Q: The target is UPF0235 protein A11Q_525 from Pseudobdellovibrionaceae: MKLKVLIQPNAKKSEAIGLHDGAVKIKIKAPPVDGAANEALIAFISKTLSIPKKNVTILHGHTGRNKLLEIDYDANVDDVIRLLCQDR

The starting nanobody, numbered sequentially along its chain, is: QVQLVESGGGLVQPGGSLRLSCAASGFTISTAVMGWYRQAPGKQRELVARFTDNGDITYADSVKGRFTISGDNAKNTVYLQMNSLKPEDTAVYYCNAAAPVPGRPSRRRLYWGQGTQVTVSS

Structure prediction before any mutation:
């Protein structure tokens, strides 16, 4: 499945905080450097969905805050958003 | 085929207790992420409680200290003990499972139960 995300680096903890304009807004506990934020994003998705990190791929937006993810997970996007956003 | 069957809902007065059950078939609950969600009329479905196959547990802030999720692997059943019930807890409660896909054990598939109504009213 494909998921649009908007990341906010420099957070105290990683958490999904809601949907904004078709993208899941995610705070990331990492500095705003591309490698660190991307690794923290992959780790957050992997942990929250209980899937291996290899099942989470950044397709687009490696250097930007708007990213498109490919997630190897058999669910519709609305259910995945529900799973990600339960930690308010 | 995978099935999730909820039971134990009903009408209860404020301050009362209920225990919901979710009987699972077609997979083993110890291999899955199991959870309870609820949906009140006119609202989105929201997480209540969830536990992973590695034992991590998450509760919604609104139910912490009042609700307890647990599992019985021998009965392949997940429970939600609901104490100190409030009118705000009125909703349809859904069992949810993210179970391993046969032939692709690192991939998960989501399943939902039919829901059980909980009504908290005087």
């Amino acid at each position: 499945m494909k998921l649009k995300v908007l990341i906010q680096p420099n957070a105290k903890k990683s958490e999904a905080i809601g949907l904004h304009d078709g993208a899941v807004k995610i705070k990331i506990k990492a500095p705003p450097v591309d490698g660190a934020a991307n690794e923290a994003l992959i780790a957050f998705i992997s942990k929250t969905l209980s899937i291996p990190k290899k099942n989470v791929t950044i397709l687009h937006g490696h250097t930007g805050r708007n990213k498109l993810l490919e997630i190897d997970y058999d669910a519709n996007v609305d259910d995945v958003i529900r799973l990600l956003c339960q930690d308010r | 085929q995978v099935q999730l069957v909820e039971s134990g809902g009903g009408l209860v007065q404020p301050g009362g207790s209920l225990r919901l059950s979710c009987a699972a078939s077609g997979f083993t609950i110890s291999t899955a992420v199991m959870g309870w969600y609820r949906q009140a009329p006119g609202k989105q479905r929201e997480l209540v409680a969830r536990f992973t196959d590695n034992g991590d547990i998450t509760y919604a802030d609104s139910v912490k200290g009042r609700f307890t999720i647990s599992g019985d692997n021998a009965k392949n059943t997940v429970y939600l003990q609901m104490n100190s019930l409030k009118p705000e807890d009125t909703a349809v409660y859904y069992c949810n499972a993210a179970a391993p896909v046969p032939g692709r054990p690192s991939r998960r598939r989501l399943y939902w139960g039919q829901g059980t109504q909980v009504t908290v009213s005087s």

A: Every structure and outcome here is predicted by a model, not measured.

Q: Would you expect Ser106→Asp/Arg108→Asn, in CDR3, to loosen the binder's hold?

A: Yes, the predicted hold loosens, and the mutant's placement is uncertain. Ser106 lay against target Pro52, while Arg108 hydrogen-bonded to the target's Ser50 backbone and leaned on Ile51 and Tyr73. Asparagine may lack that reach, though either edit could be responsible.

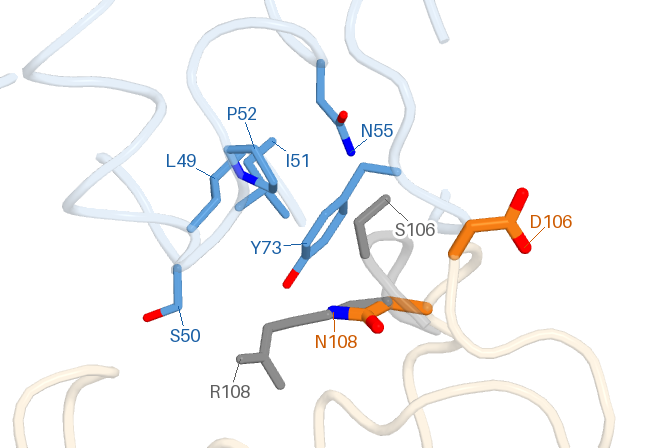
Ser106→Asp/Arg108→Asn overlaid on the earlier pose near target Ser50, Pro52 and Tyr73, with old side chains gray, new ones orange and target residues blue. Dashes in these pictures mark polar contacts in a single prediction; the text counts only contacts that most of the models share.

Q: Say whether Asp56→Glu/Ser106→Gly raises binding.

A: It does, greatly, in the prediction, making this the running best. Position 56, in CDR2, has no lasting target contact either way. Gly106 gives up target Pro52 but keeps a backbone hydrogen bond to Asn55. Binder Pro105 now also bonds to Asn55, Ala98 meets target Tyr73, and Arg107 gains a salt bridge to target Asp74. Glycine may let the loop settle, but neither edit is isolated.

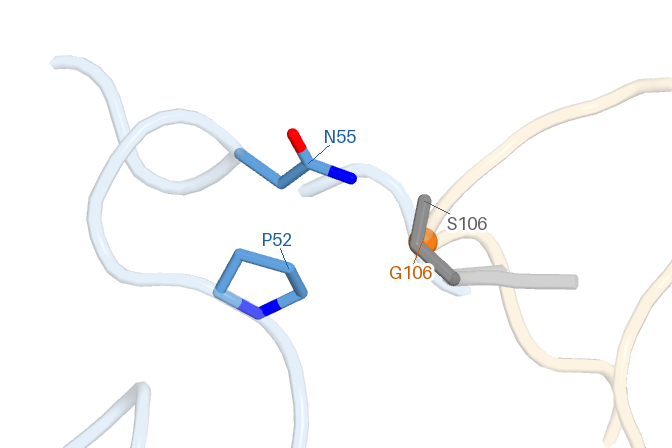
Ser106→Gly beside target Pro52 and Asn55.

Q: Is Asp53→Asn, in CDR2, harmful or helpful to the complex?

A: Harmful, the model says. Neither side chain steadily touches the target, yet binder Pro105 loses its bond to target Asn55. The contacts don't reveal why.

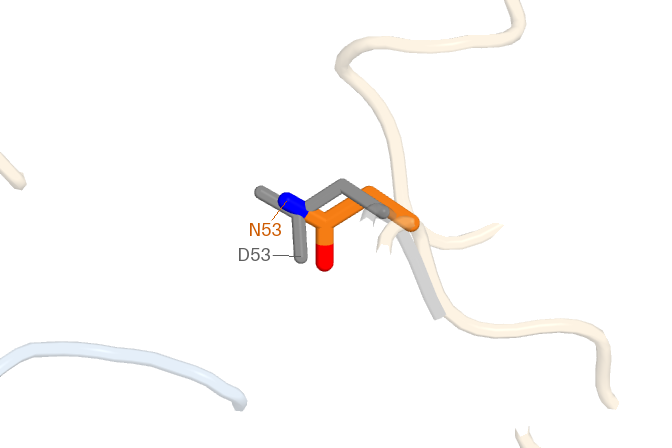
Asp53→Asn, with no target residue near enough to draw.

Q: Would you expect Arg50→Leu/Gly106→Tyr to loosen the hold?

A: Yes, the predicted hold is far looser, with no reliable pose. Arg50, in CDR2, hydrogen-bonded to the backbone of target Thr48, which leucine's side chain cannot do. Tyrosine may also crowd the loop beside target Asn55.

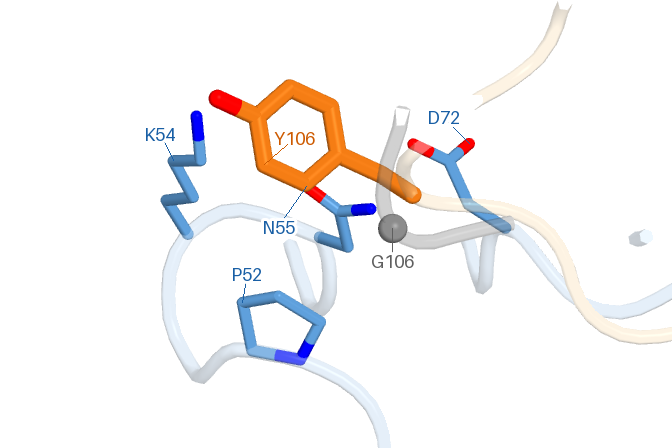
Gly106→Tyr overlaid on the earlier pose near target Pro52, Lys54 and Asn55.

Q: Say whether Arg50→Ile/Leu110→Met raises binding.

A: It doesn't; predicted binding falls sharply, and the placement is doubtful. Isoleucine also lacks Arg50's hydrogen-bonding group. Leu110, in CDR3, nestled against target Ala75, Asp79 and Leu83, where flexible methionine might fit less snugly. Their effects can't be separated.

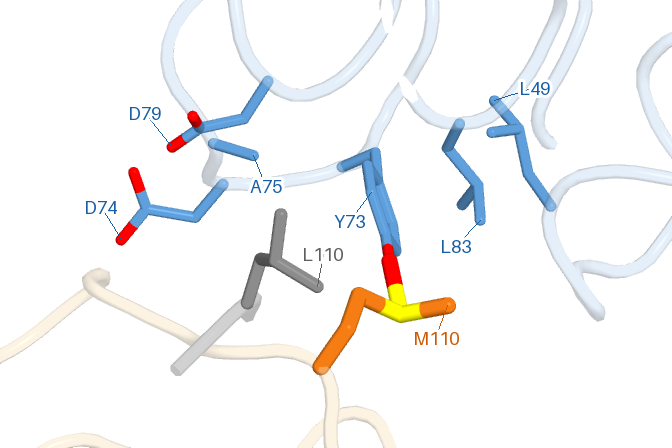
Leu110→Met near target Ala75, Asp79 and Leu83.

Q: Is Gly106→Glu harmful or helpful?

A: Harmful, by prediction. Glutamate keeps the backbone bond to target Asn55 and adds a salt bridge to Lys54. But binder Ala98 leaves target Tyr73, Pro105 loses its bond to Asn55, and Arg107 no longer rests against Asp74. The new charge pair apparently doesn't repay the disturbance to the loop.

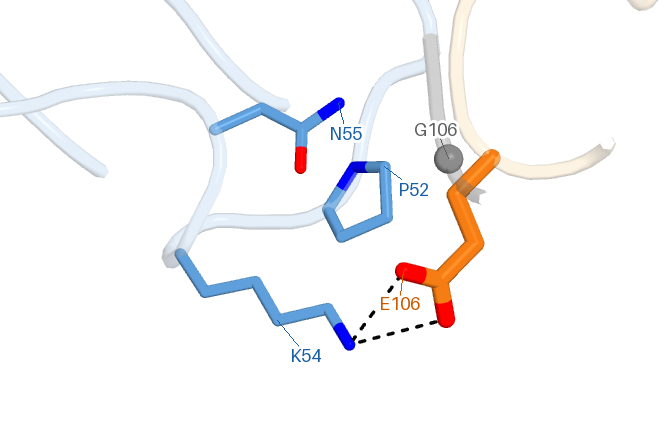
Gly106→Glu beside target Pro52, Lys54 and Asn55.

Q: Would you expect Asp53→Asn/Val101→Thr to loosen the hold?

A: Yes, the computed hold weakens greatly, and no dependable pose emerges. Val101, in CDR3, only grazed target Asp74. Since Asp53→Asn alone costs less, polar threonine probably adds to the damage, though so faint a contact hardly explains it.

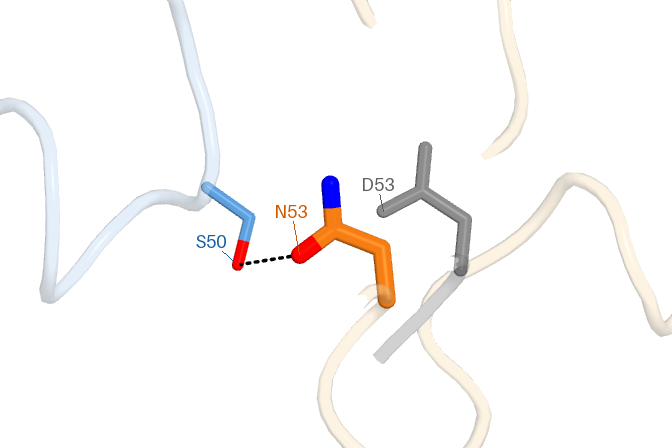
Asp53→Asn near target Ser50.

Q: Say whether Leu110→Gly raises binding.

A: It doesn't; predicted binding drops steeply, leaving the pose uncertain. Glycine removes the side chain that covered target Ala75, Asp79 and Leu83. Its flexibility may also unsettle the backbone hydrogen bond between this position and target Asp74.

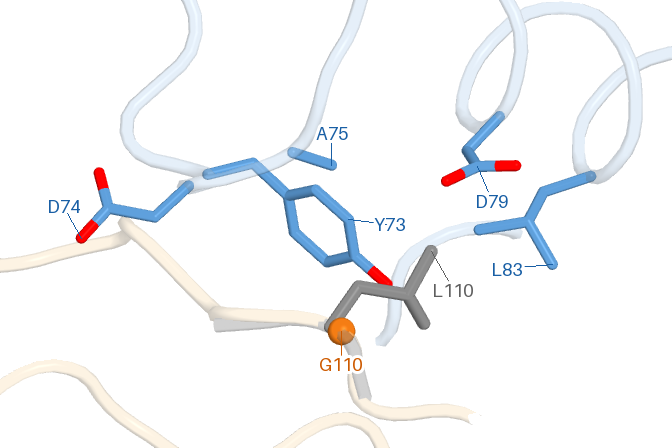
Leu110→Gly overlaid on the earlier pose near target Asp74, Ala75, Asp79 and Leu83.

Q: Is Arg107→Tyr/Arg108→Leu harmful or helpful?

A: Very harmful in the model, which can't place the mutant with confidence. These CDR3 edits remove Arg107's salt bridges to target Asp72 and Asp74, along with the Arg108 side chain that reached the target's Ser50 backbone. Either loss, or tyrosine's bulk, could matter.

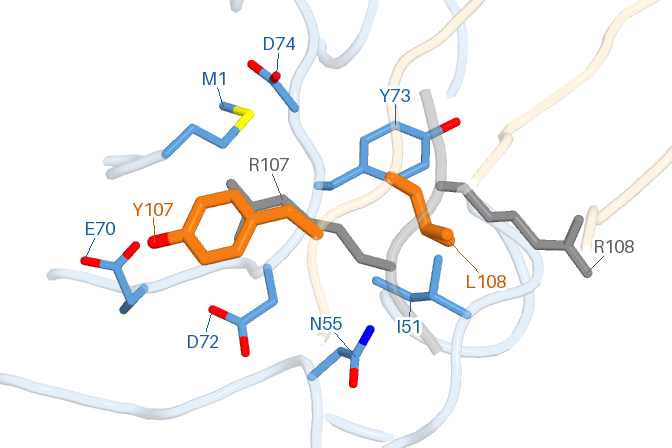
Arg107→Tyr/Arg108→Leu near target Ile51, Asp72, Tyr73 and Asp74.

Q: Would you expect Asp53→Asn/Arg107→Ser to loosen the hold?

A: No, the predicted hold tightens, and this becomes the running best. Ser107 still touches target Asp72, although the salt bridges go, as does Gly106's bond to target Asn55. Framework Arg45 also no longer sits close to the like charge of target Arg82. Asn53 still makes no steady contact and is unfavorable alone, so serine probably supplies the gain, perhaps by letting the binder shift.

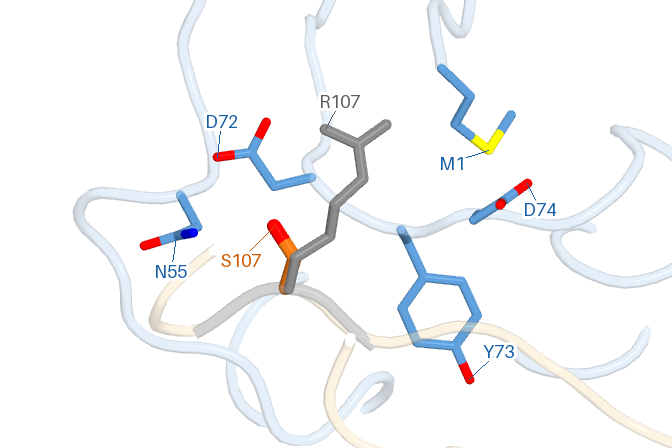
Arg107→Ser beside target Asp72, Tyr73 and Asp74.

Q: Say whether Arg50→Asn raises binding.

A: It doesn't; computed binding is much lower. Arginine's hydrogen bond to the target's Thr48 backbone disappears, asparagine finds no steady partner, and binder Leu110 slips off target Leu83. Polarity alone seems insufficient without arginine's length or charge.

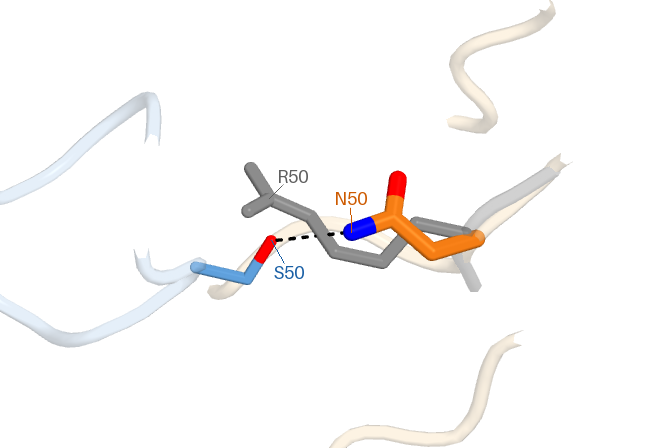
Arg50→Asn near target Ser50, with the earlier binder overlaid on the new pose.

Q: Is Ser107→Tyr/Leu110→Asn harmful or helpful?

A: Strongly harmful, as predicted, with no trustworthy pose. Tyrosine puts a large ring where serine met target Asp72, and asparagine offers a polar amide to the nonpolar side chains of target Ala75 and Leu83. Both are plausible causes.

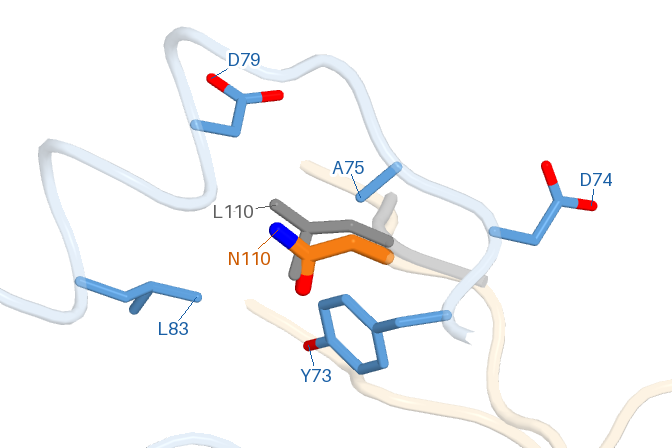
Ser107→Tyr/Leu110→Asn, shown at position 110 near target Ala75, Asp79 and Leu83.

Q: Would you expect Pro105→Arg/Gly106→Glu to loosen the hold?

A: Yes, the modelled hold is far weaker and the pose unclear. Pro105 bonded through its backbone to target Asn55, while Gly106 only brushed that area. Replacing rigid proline and flexible glycine together may change the shape of this CDR3 turn.

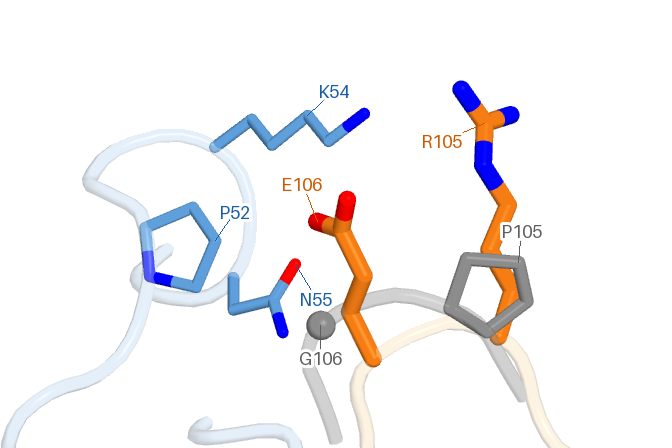
Pro105→Arg/Gly106→Glu near target Pro52, Lys54 and Asn55.

Q: Say whether Thr52→Asp/Gly106→Leu raises binding.

A: It doesn't; predicted binding falls a long way. Binder Thr52, in CDR2, skimmed target Ser50, while aspartate makes no steady contact. Leu106 rests on target Pro52 and bonds through its backbone to Asn55. Binder Asn53 meets Ser50, and Ser107 trades packing for a hydrogen bond to target Asp72, but Ala98 leaves Tyr73. The added contacts may come with loop strain, or the new charge may be costly.

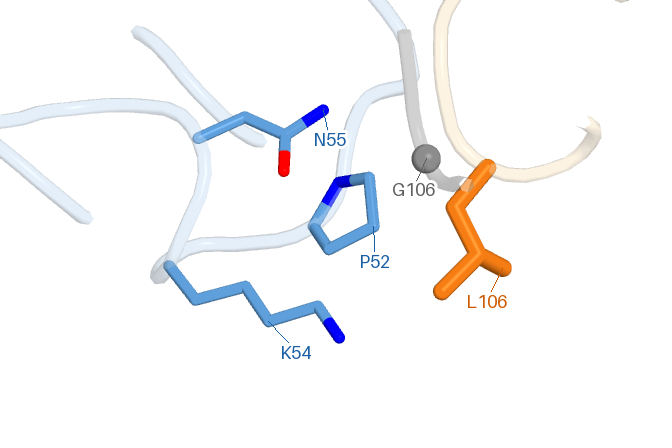
Gly106→Leu beside target Pro52, Lys54 and Asn55.

Q: Is Glu56→Asp/Ser107→Arg harmful or helpful?

A: Very harmful, the model predicts. Arg107 regains its salt bridges to target Asp72 and Asp74, and Gly106 its bond to Asn55, while Ala98 loses target Tyr73. Position 56 still has no lasting contact. The result fits a preference for serine at 107, though Glu56 may also matter indirectly.

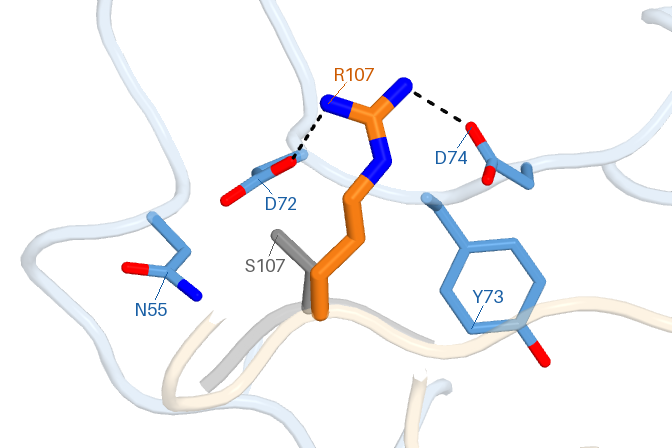
Ser107→Arg beside target Asn55, Asp72 and Asp74.

Q: Would you expect Ala98→Gly, in CDR3, to loosen the hold?

A: No, the predicted hold tightens, giving a new running best. Alanine lay against target Tyr73, which glycine hardly reaches. Binder Arg108 gains a backbone hydrogen bond to target Asp72 and framework Trp112 settles against target Arg82, although framework Tyr37 loses its hydrogen bond to Gln86. Removing the methyl group may let the neighboring backbone seat better.

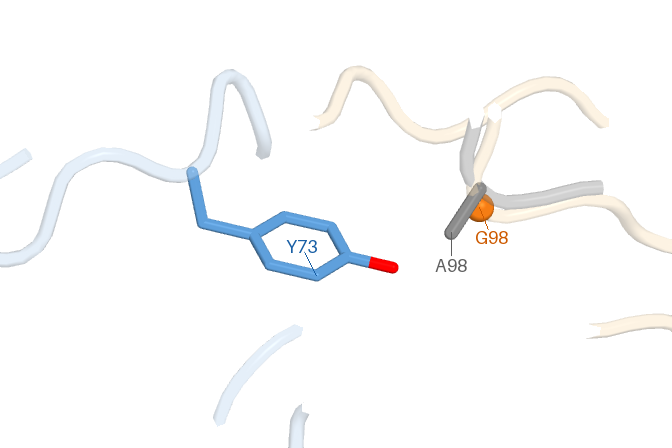
Ala98→Gly beside target Tyr73.

Q: Which design is best overall?

A: That last mutant, carrying Asp53→Asn/Asp56→Glu/Ala98→Gly/Ser106→Gly/Arg107→Ser. It is predicted to bind far better than the start, with moderate confidence in its interface: QVQLVESGGGLVQPGGSLRLSCAASGFTISTAVMGWYRQAPGKQRELVARFTNNGEITYADSVKGRFTISGDNAKNTVYLQMNSLKPEDTAVYYCNAGAPVPGRPGSRRLYWGQGTQVTVSS

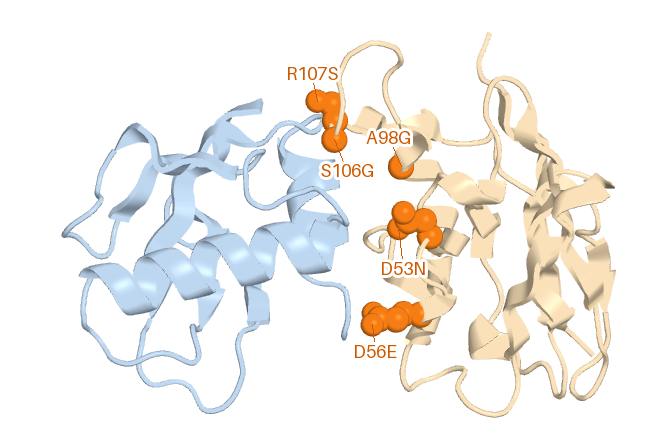
The final complex, with the target pale blue, the binder pale orange and side chains differing from the start as orange spheres.

Q: What does this target want from a binder?

A: The predictions favor a CDR3 that pairs backbone to backbone with target Asp72 and Asp74, through binder Arg108 and Leu110. Arg108's long side chain also reaches target Ser50, Ile51 and Tyr73, though it is never edited alone. Leu110 supplies a hydrophobic side chain against Ala75 and Leu83, Arg109 forms a salt bridge with Asp74, and Pro105's backbone bonds to Asn55.

Binder position 50 favors arginine, which in the final model hydrogen-bonds to target Gln86 and the Leu83 backbone rather than Thr48. Framework Tyr37, Arg45 and Trp112 gather around target Arg82, and Leu47 meets Gln86, but these positions are untested.

Small residues are favored at binder positions 98, 106 and 107: glycine, glycine and serine. The predictions argue against shortening Arg50, stripping Leu110's side chain, or enlarging 106 and 107, even when that adds a salt bridge.